The target is an Actinomycetes protein of the polyketide cyclase / dehydrase and lipid transport family.

Target sequence: MPKNLEATVDILAAPERVWQIVSDLSRMPEFSPMTRKMIPLGTPKAGTWTVNWNKDGWKVWPTSSRIVRFEPEREFAFRMNENGTTWSFTLEPIANGTRLTERRDVSAGVRWPVRKVIDTVLGGEPAFEENLLDGMKKTLAAIKAAAEAA

Starting minibinder sequence: DKKTREAKKAIERFLLFLIKLAKDLKKYRERNDDDDDEETRQFLKAFYIFIELLLESYKEVKLRSPAQFQSFLIISSIALAIFLAYVRRRRR

This is the structural model for those sequences.
């Protein structure tokens, strides 16, 4: 069973600065190791579709998502159409900057037939979930570096 | 060898089918602009871009073995079918 994943980093930058970076989907490839492109099909807001181009080693493939929450300086969340998982970035002001949390949420349910087919065809990697968490930590570290570099 | 050549042909036929499907959907959208709501327009645009990225994905993956050819075809077909099934259910 896939689990909810969460990673957090404290950033020495104001929430406005962190938001400008996190909400700029054209920069997602700079931060996320598995993202080649994230293309919004309109102004980013709740309801806007994205088409994503992903990479893992030699494998590249498209997916799609829908932005479900887009609250400036508070939260950016999108739901993956293919498996129903929700990814989010949540910003919390703290004394010397911003606490940024990235989550992968499976609470809304992953479609069982779709999940089983993917696991069967792709070899059902048991370590895939650990690799996701490591990727999330790398994404947060890259965002931190970008926000603090200015 | 023969298995690699046959797998490559199967992938190429599948990609040609996807190109034709994308062209047909584009023509459908152009002829039915007045009837489409915003969600339908976003779906058709998303599907076209999705196909385009599938084609670019094939070009970038240097498929050098029968297992790689088969894996790419299977993964691509499943991703597309999941996308289309999910989006169709969404439109209902």
């Amino acid at each position: 069973m896939p689990k909810n994943l969460e990673a957090t980093v404290d950033i020495l930058a104001a929430p406005e600065r962190v938001w400008q970076i996190v909400s700029d989907l054209s920069r997602m490839p700079e931060f996320s190791p598995m993202t080649r492109k994230m293309i919004p099909l309109g102004t980013p807001k709740a309801g806007t579709w994205t088409v994503n181009w992903n990479k893992d080693g030699w494998k590249v493939w498209p997916t799609s998502s829908r932005i479900v929450r887009f609250e400036p300086e508070r939260e950016f969340a999108f739901r993956m159409n293919e498996n129903g998982t929700t990814w989010s970035f949540t910003l919390e002001p703290i004394a010397n900057g911003t606490r940024l949390t990235e989550r992968r949420d499976v609470s809304a349910g992953v479609r069982w037939p779709v999940r089983k087919v993917i696991d069967t065809v792709l070899g059902g990697e048991p370590a895939f979930e650990e690799n996701l968490l490591d990727g999330m930590k790398k994404t947060l570290a890259a965002i931190k570096a970008a926000a603090e570099a200015a | 060898d023969k298995k690699t050549r046959e797998a490559k042909k199967a992938i190429e036929r599948f990609l040609l089918f996807l190109i034709k499907l994308a062209k047909d959907l584009k023509k459908y959208r152009e002829r039915n602009d007045d009837d489409d709501d915003e969600e339908t327009r976003q779906f058709l645009k998303a599907f076209y871009i999705f196909i385009e990225l599938l084609l670019e994905s094939y070009k970038e993956v240097k498929l050098r073995s029968p297992a790689q050819f088969q894996s790419f075809l299977i993964i691509s077909s499943i991703a597309l079918a999941i996308f289309l099934a999910y989006v169709r259910r969404r439109r209902r």

All structures and binding effects here are computed predictions, and none is an experimental measurement.

### Candidate 1: L54I

Judged against the starting design, our first reference, the L54I variant's predicted hold on the target is far looser. Binder L54, on helix 2, rests against target P62, while the variant has no reliable bound model. Isoleucine is the same size but branches nearer the backbone, so shape may matter here.

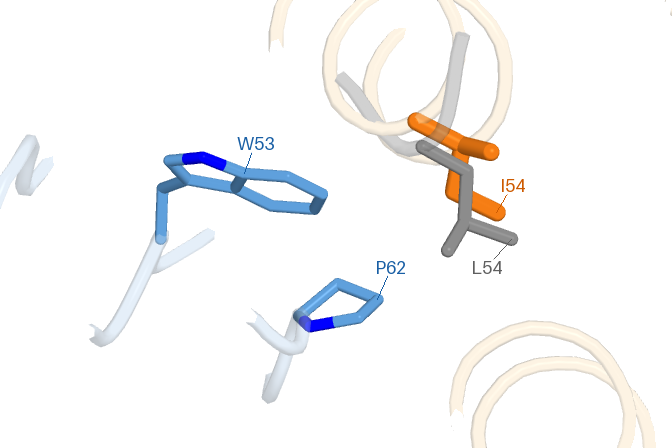
L54I near target W53 and P62, with the old side chain gray, the new one orange and target residues blue. Throughout, dashed lines are the polar contacts of just the one model drawn; a bond that most other predictions lack is treated as absent in the text.

### Candidate 2: L53H

With L53H, the complex is expected to form far less readily. Binder L53, also on helix 2, lies against target W53, and the variant cannot be placed with confidence. A polar imidazole is probably a poor substitute for leucine against that tryptophan.

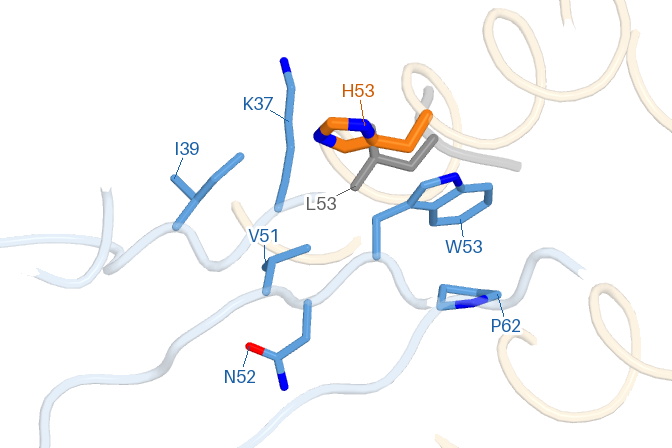
L53H among target K37, I39, V51, N52, W53 and P62.

### Candidate 3: I49G

The prediction for I49G is a large setback. Binder I49 covers target V51, and no dependable pose emerges without it. Glycine removes the hydrophobic side chain and tends to destabilize helices, so both the contact and helix 2 could suffer.

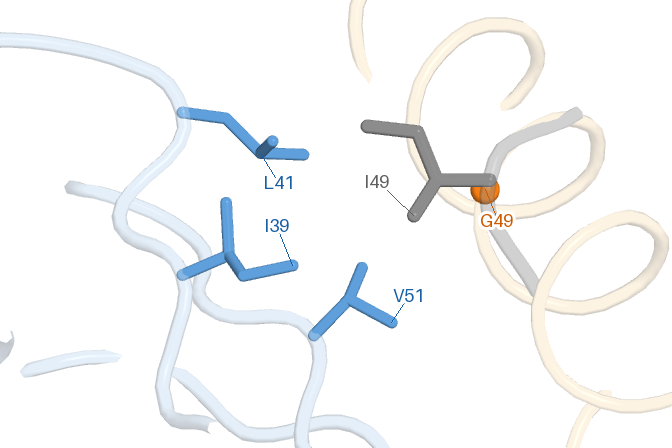
I49G laid onto the earlier design's pose, near target I39, L41 and V51.

### Candidate 4: E39N

E39N is classed as strongly affinity-reducing in the model. Binder E39, on helix 2, forms a salt bridge with target R66. Shorter, neutral asparagine cannot supply that charge pairing, which may explain the loss, though the variant's placement is too uncertain to inspect.

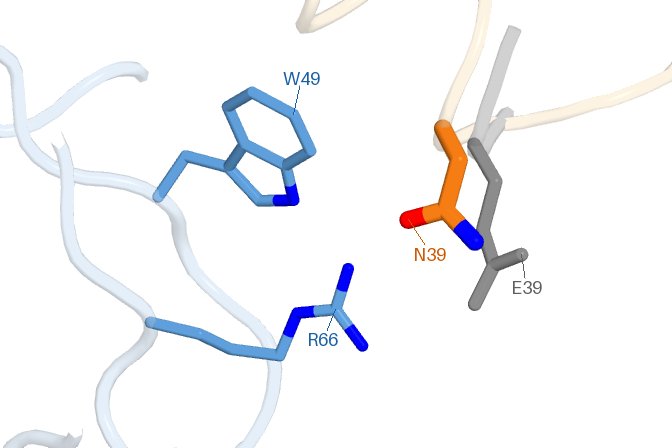
E39N beside target W49 and R66.

### Candidate 5: F83H

Against the reference, F83H loses heavily on predicted affinity. Binder F83 reaches from helix 3 to target W49 and S64, whereas the variant finds no convincing pose. Histidine keeps a ring, so the missing ingredient is plausibly phenylalanine's larger nonpolar surface.

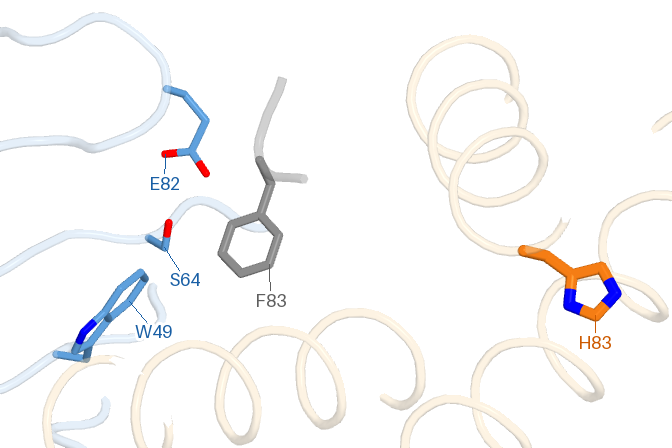
F83H laid onto the earlier design's pose, near target W49, S64 and E82.

### Candidate 6: S77A

The S77A variant's modelled grip is much looser than the reference's. Binder S77, on helix 3, has no persistent contact with the target, and the variant yields no trustworthy complex. The contacts do not explain this one.

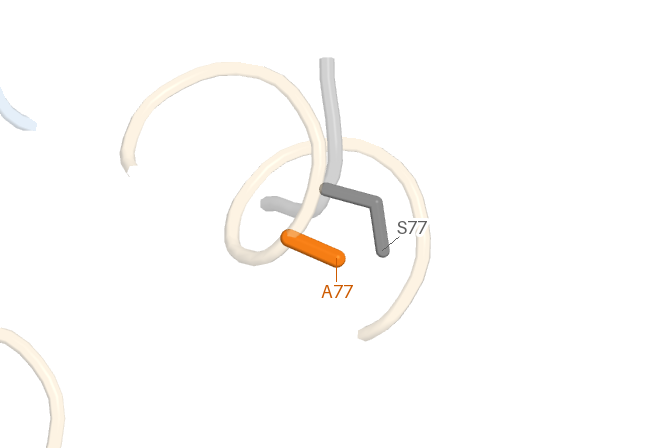
S77A, with no target residue close enough to draw.

### Candidate 7: L54W

If the binder takes L54W, its complex is predicted to form much less readily. The leucine's contact with target P62 again gives way to an unresolved pose. Since both an isomer and a much bulkier residue fare badly, binder position 54 seems to need a particular fit as well as hydrophobicity.

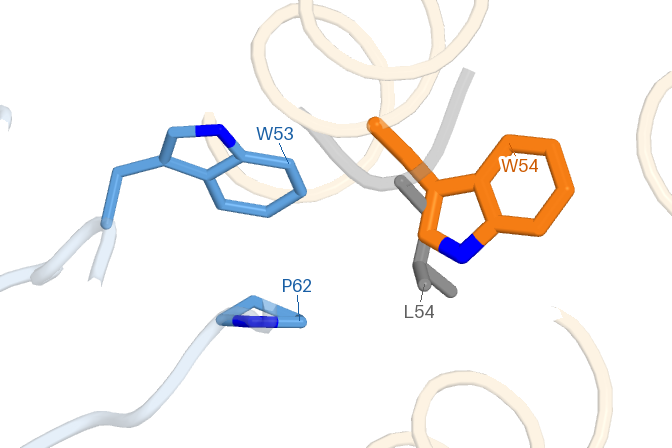
L54W near target W53 and P62.

### Candidate 8: E60R

E60R comes out as a computed setback. Binder E60, on helix 2, pairs with target R36 in a salt bridge, and the variant has no well-defined bound arrangement. Reversing the charge presumably turns that attraction into repulsion.

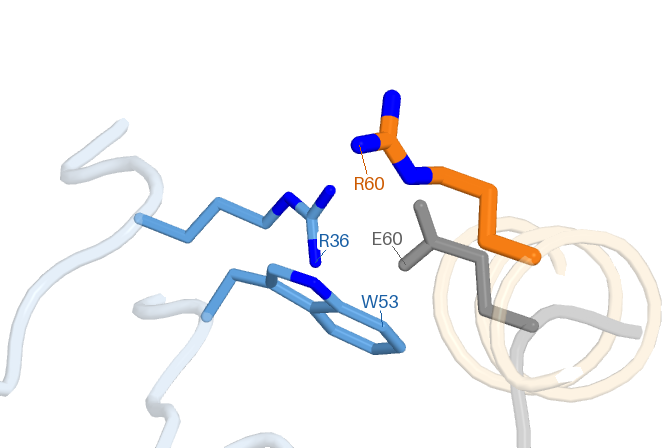
E60R beside target R36 and W53.

### Candidate 9: K62E

The predicted classification for K62E is strongly affinity-reducing. Binder K62 sits in the loop between helices 2 and 3 without a steady target partner, and the variant cannot be positioned reliably. The contacts offer no explanation, and the starting design remains the reference.

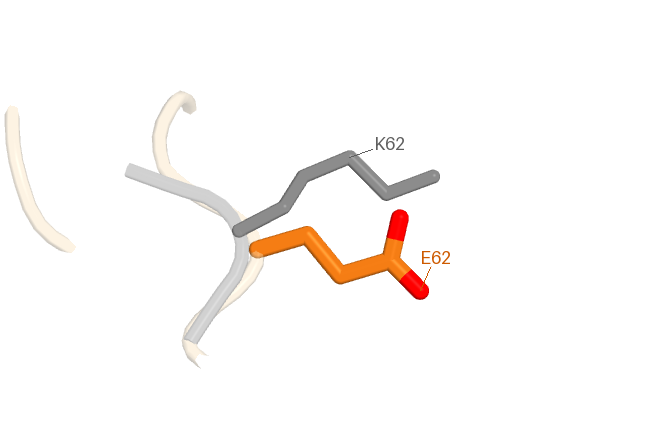
K62E laid onto the earlier design's pose, with no target residue near enough to draw.

### Candidate 10: F50M

Against the reference, F50M wins on predicted affinity by a wide margin and is carried forward. Binder F50, on helix 2, touches target P62 and T63. Methionine keeps both and adds target S64, perhaps because a flexible side chain follows this strand better than a rigid ring.

The rest of helix 2 adjusts too. Binder Q42 gains a hydrogen bond to the backbone of target G47, and binder L54 and S57 settle against target W53. Meanwhile binder A46, L54 and E56 lose their respective contacts with target W49, P62 and W53.

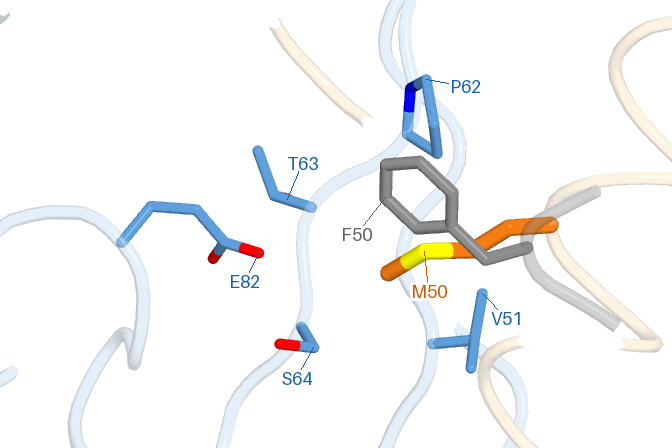
F50M among target V51, P62, T63, S64 and E82.

### Candidate 11: F43A

Compared with the new reference, the F43A variant's predicted hold is firmer, so this swap stays too. Binder position 43, on helix 2, touches target W49 with either side chain, and binder L53 now also reaches target I39. The smaller residue may let the helix seat more comfortably.

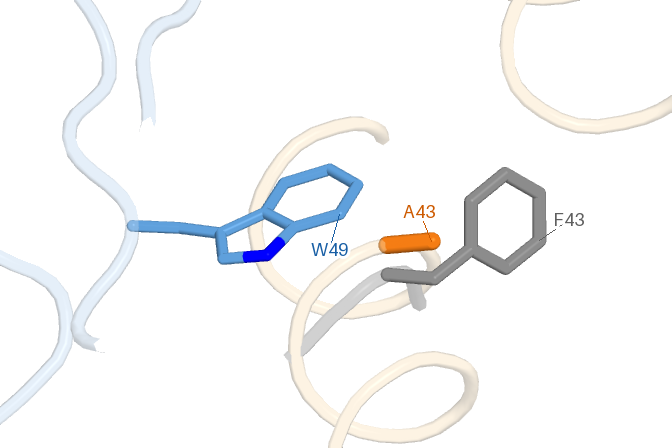
F43A beside target W49.

### Candidate 12: F69I/I82L

With F69I/I82L, the complex is expected to form more readily, and both helix 3 swaps join the reference. Binder position 69 has no steady target contact before or after. Binder L82 keeps isoleucine's contacts with target E82 and I118 and adds V114, while binder S57 loses its hydrogen bond to target W53.

Broader nonpolar contact with the target's helix is a plausible reason for the gain. However, the swaps arrive together, so neither can take the credit alone.

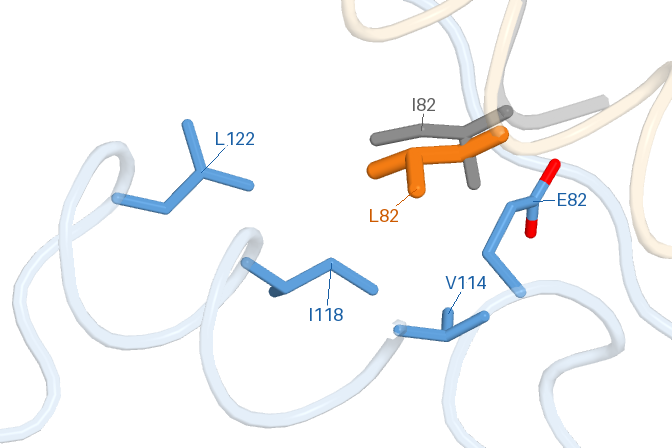
I82L among target E82, V114, I118 and L122.

### Candidate 13: M50F

The reversion M50F is a large predicted setback. Phenylalanine touches target P62, T63 and S64, as methionine does, and adds V51. Binder E39 and E60 regain their salt bridges to target R66 and R36, and binder I75 replaces I78 against target V121.

Those added contacts do not account for the drop, so a busier interface need not be a better one. Methionine is now favored over phenylalanine in two backgrounds, and it stays.

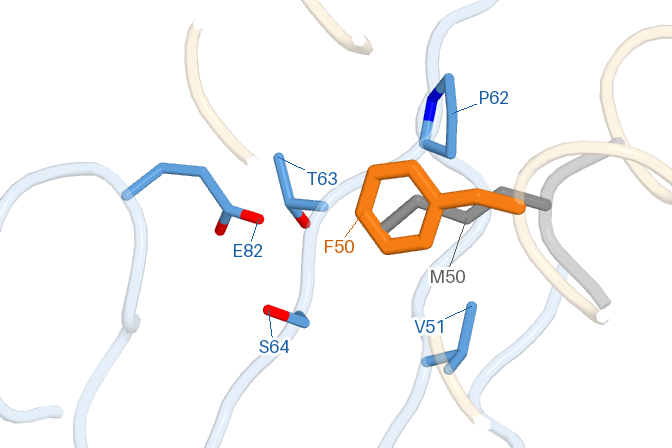
M50F among target V51, P62, T63, S64 and E82.

### Candidate 14: A79S

A79S is classed as about affinity-neutral in the model and is not kept. Either residue at this helix 3 position meets target P62, and the variant also recovers the bridge from binder E60 to target R36. Serine is probably small enough to fit the same space.

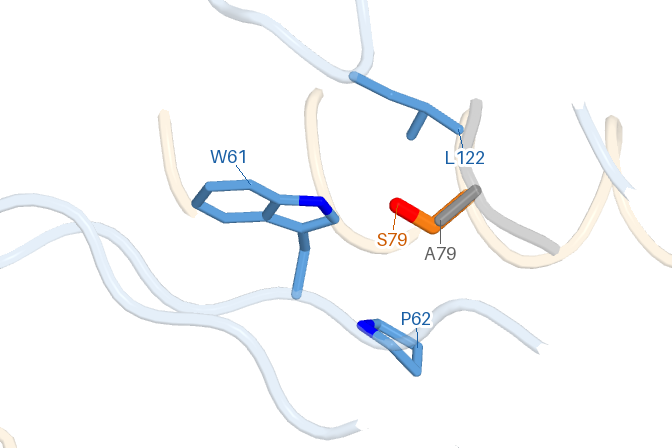
A79S near target W61, P62 and L122.

### Candidate 15: F72I

F72I loses badly to the reference on computed affinity. Binder F72, on helix 3, only grazes target W58 and V60, while isoleucine sits against W58. Binder L63 loses its own contact with that tryptophan, and binder F83 gains one with target E82. The ring may help support the binder's neighboring loop, though the contacts alone leave the size of the loss unexplained.

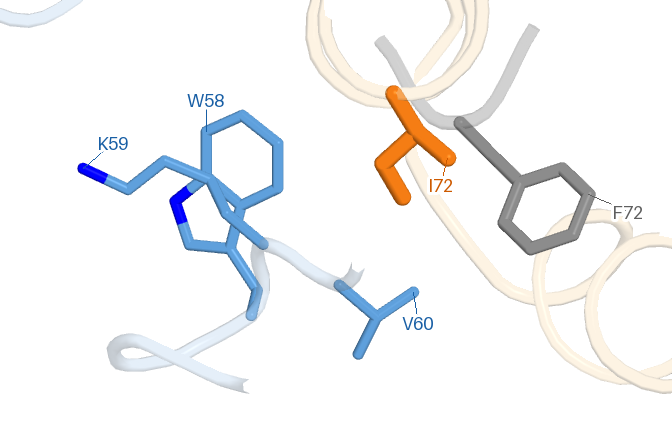
F72I near target W58, K59 and V60.

### Candidate 16: I74L

The I74L variant's predicted hold is neither noticeably firmer nor looser, so the reference stands. Binder I74, on helix 3, touches target V121 in the starting design but has no lasting contact in the current reference. Leucine makes none either, consistent with a conservative swap at the margin of the interface.

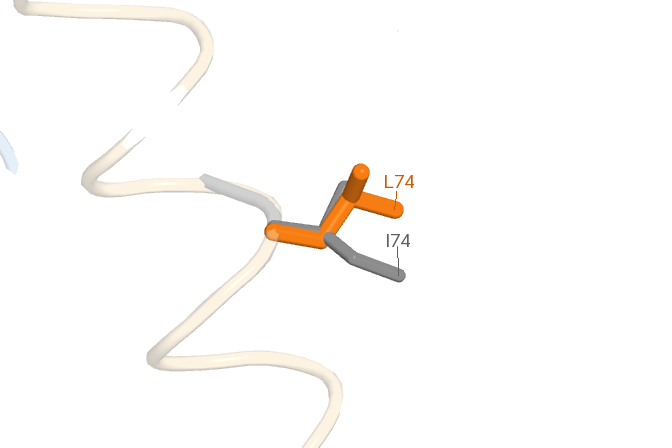
I74L, with no target residue close enough to show.

### Candidate 17: I78V

With I78V, the complex is expected to form about as readily, and the swap is not adopted. Both side chains reach from binder helix 3 to target V121, suggesting that isoleucine's extra carbon contributes little.

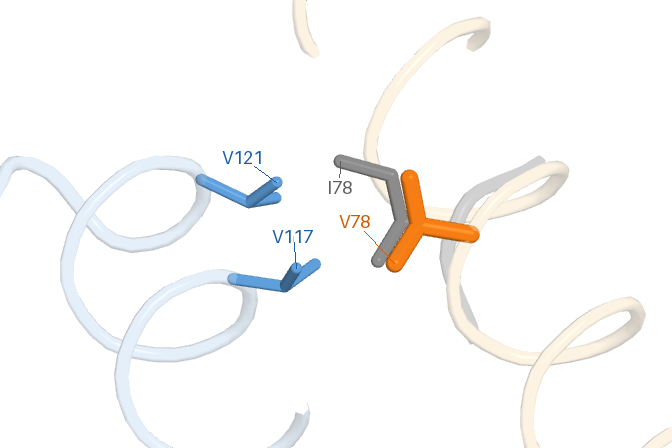
I78V beside target V117 and V121.

### What the predictions favor

The best design is candidate 12, which carries F43A/F50M/F69I/I82L and is predicted to bind far better than the start.

Final sequence: DKKTREAKKAIERFLLFLIKLAKDLKKYRERNDDDDDEETRQALKAFYIMIELLLESYKEVKLRSPAQIQSFLIISSIALALFLAYVRRRRR

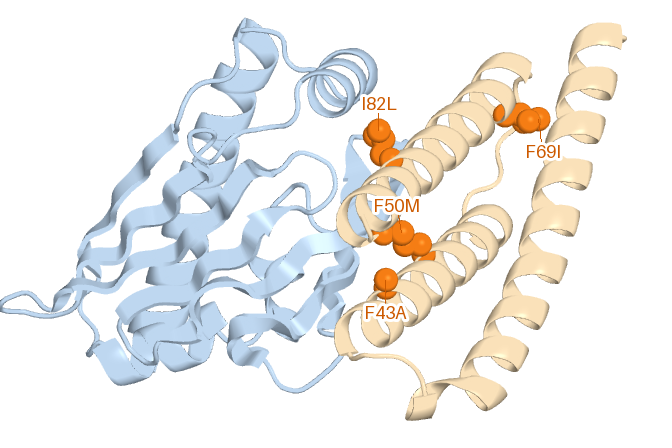
The whole final complex, with the target pale blue, the binder pale orange and side chains that differ from the start as orange spheres.

The predictions favor a largely nonpolar face on binder helices 2 and 3, covering target W49, V51, W53 and P62 through S64. On helix 2, that means aliphatic I49 and L53, leucine at 54, flexible methionine at 50 and small alanine at 43. Binder Q42 adds hydrogen bonds to the backbone of target G47 and W49.

On helix 3, the favored design keeps F72 and sets F83 against target W49 and L82 against target V114 and I118. Alanine or serine serves at binder position 79, and isoleucine or valine at 78. Binder Y86 hydrogen-bonds to target R66 and N81, and binder L63, Q68 and S71 gather around target W58, though no swap tests these residues.

The swaps to avoid are histidine at binder 53 or 83, glycine at 49, isoleucine or tryptophan at 54, phenylalanine at 50 and isoleucine at 72. E39N and E60R are disfavored in the starting background, even though the final model lacks both salt bridges. S77A and K62E are disfavored there too, so a binder residue without a steady target contact should not be assumed free to change.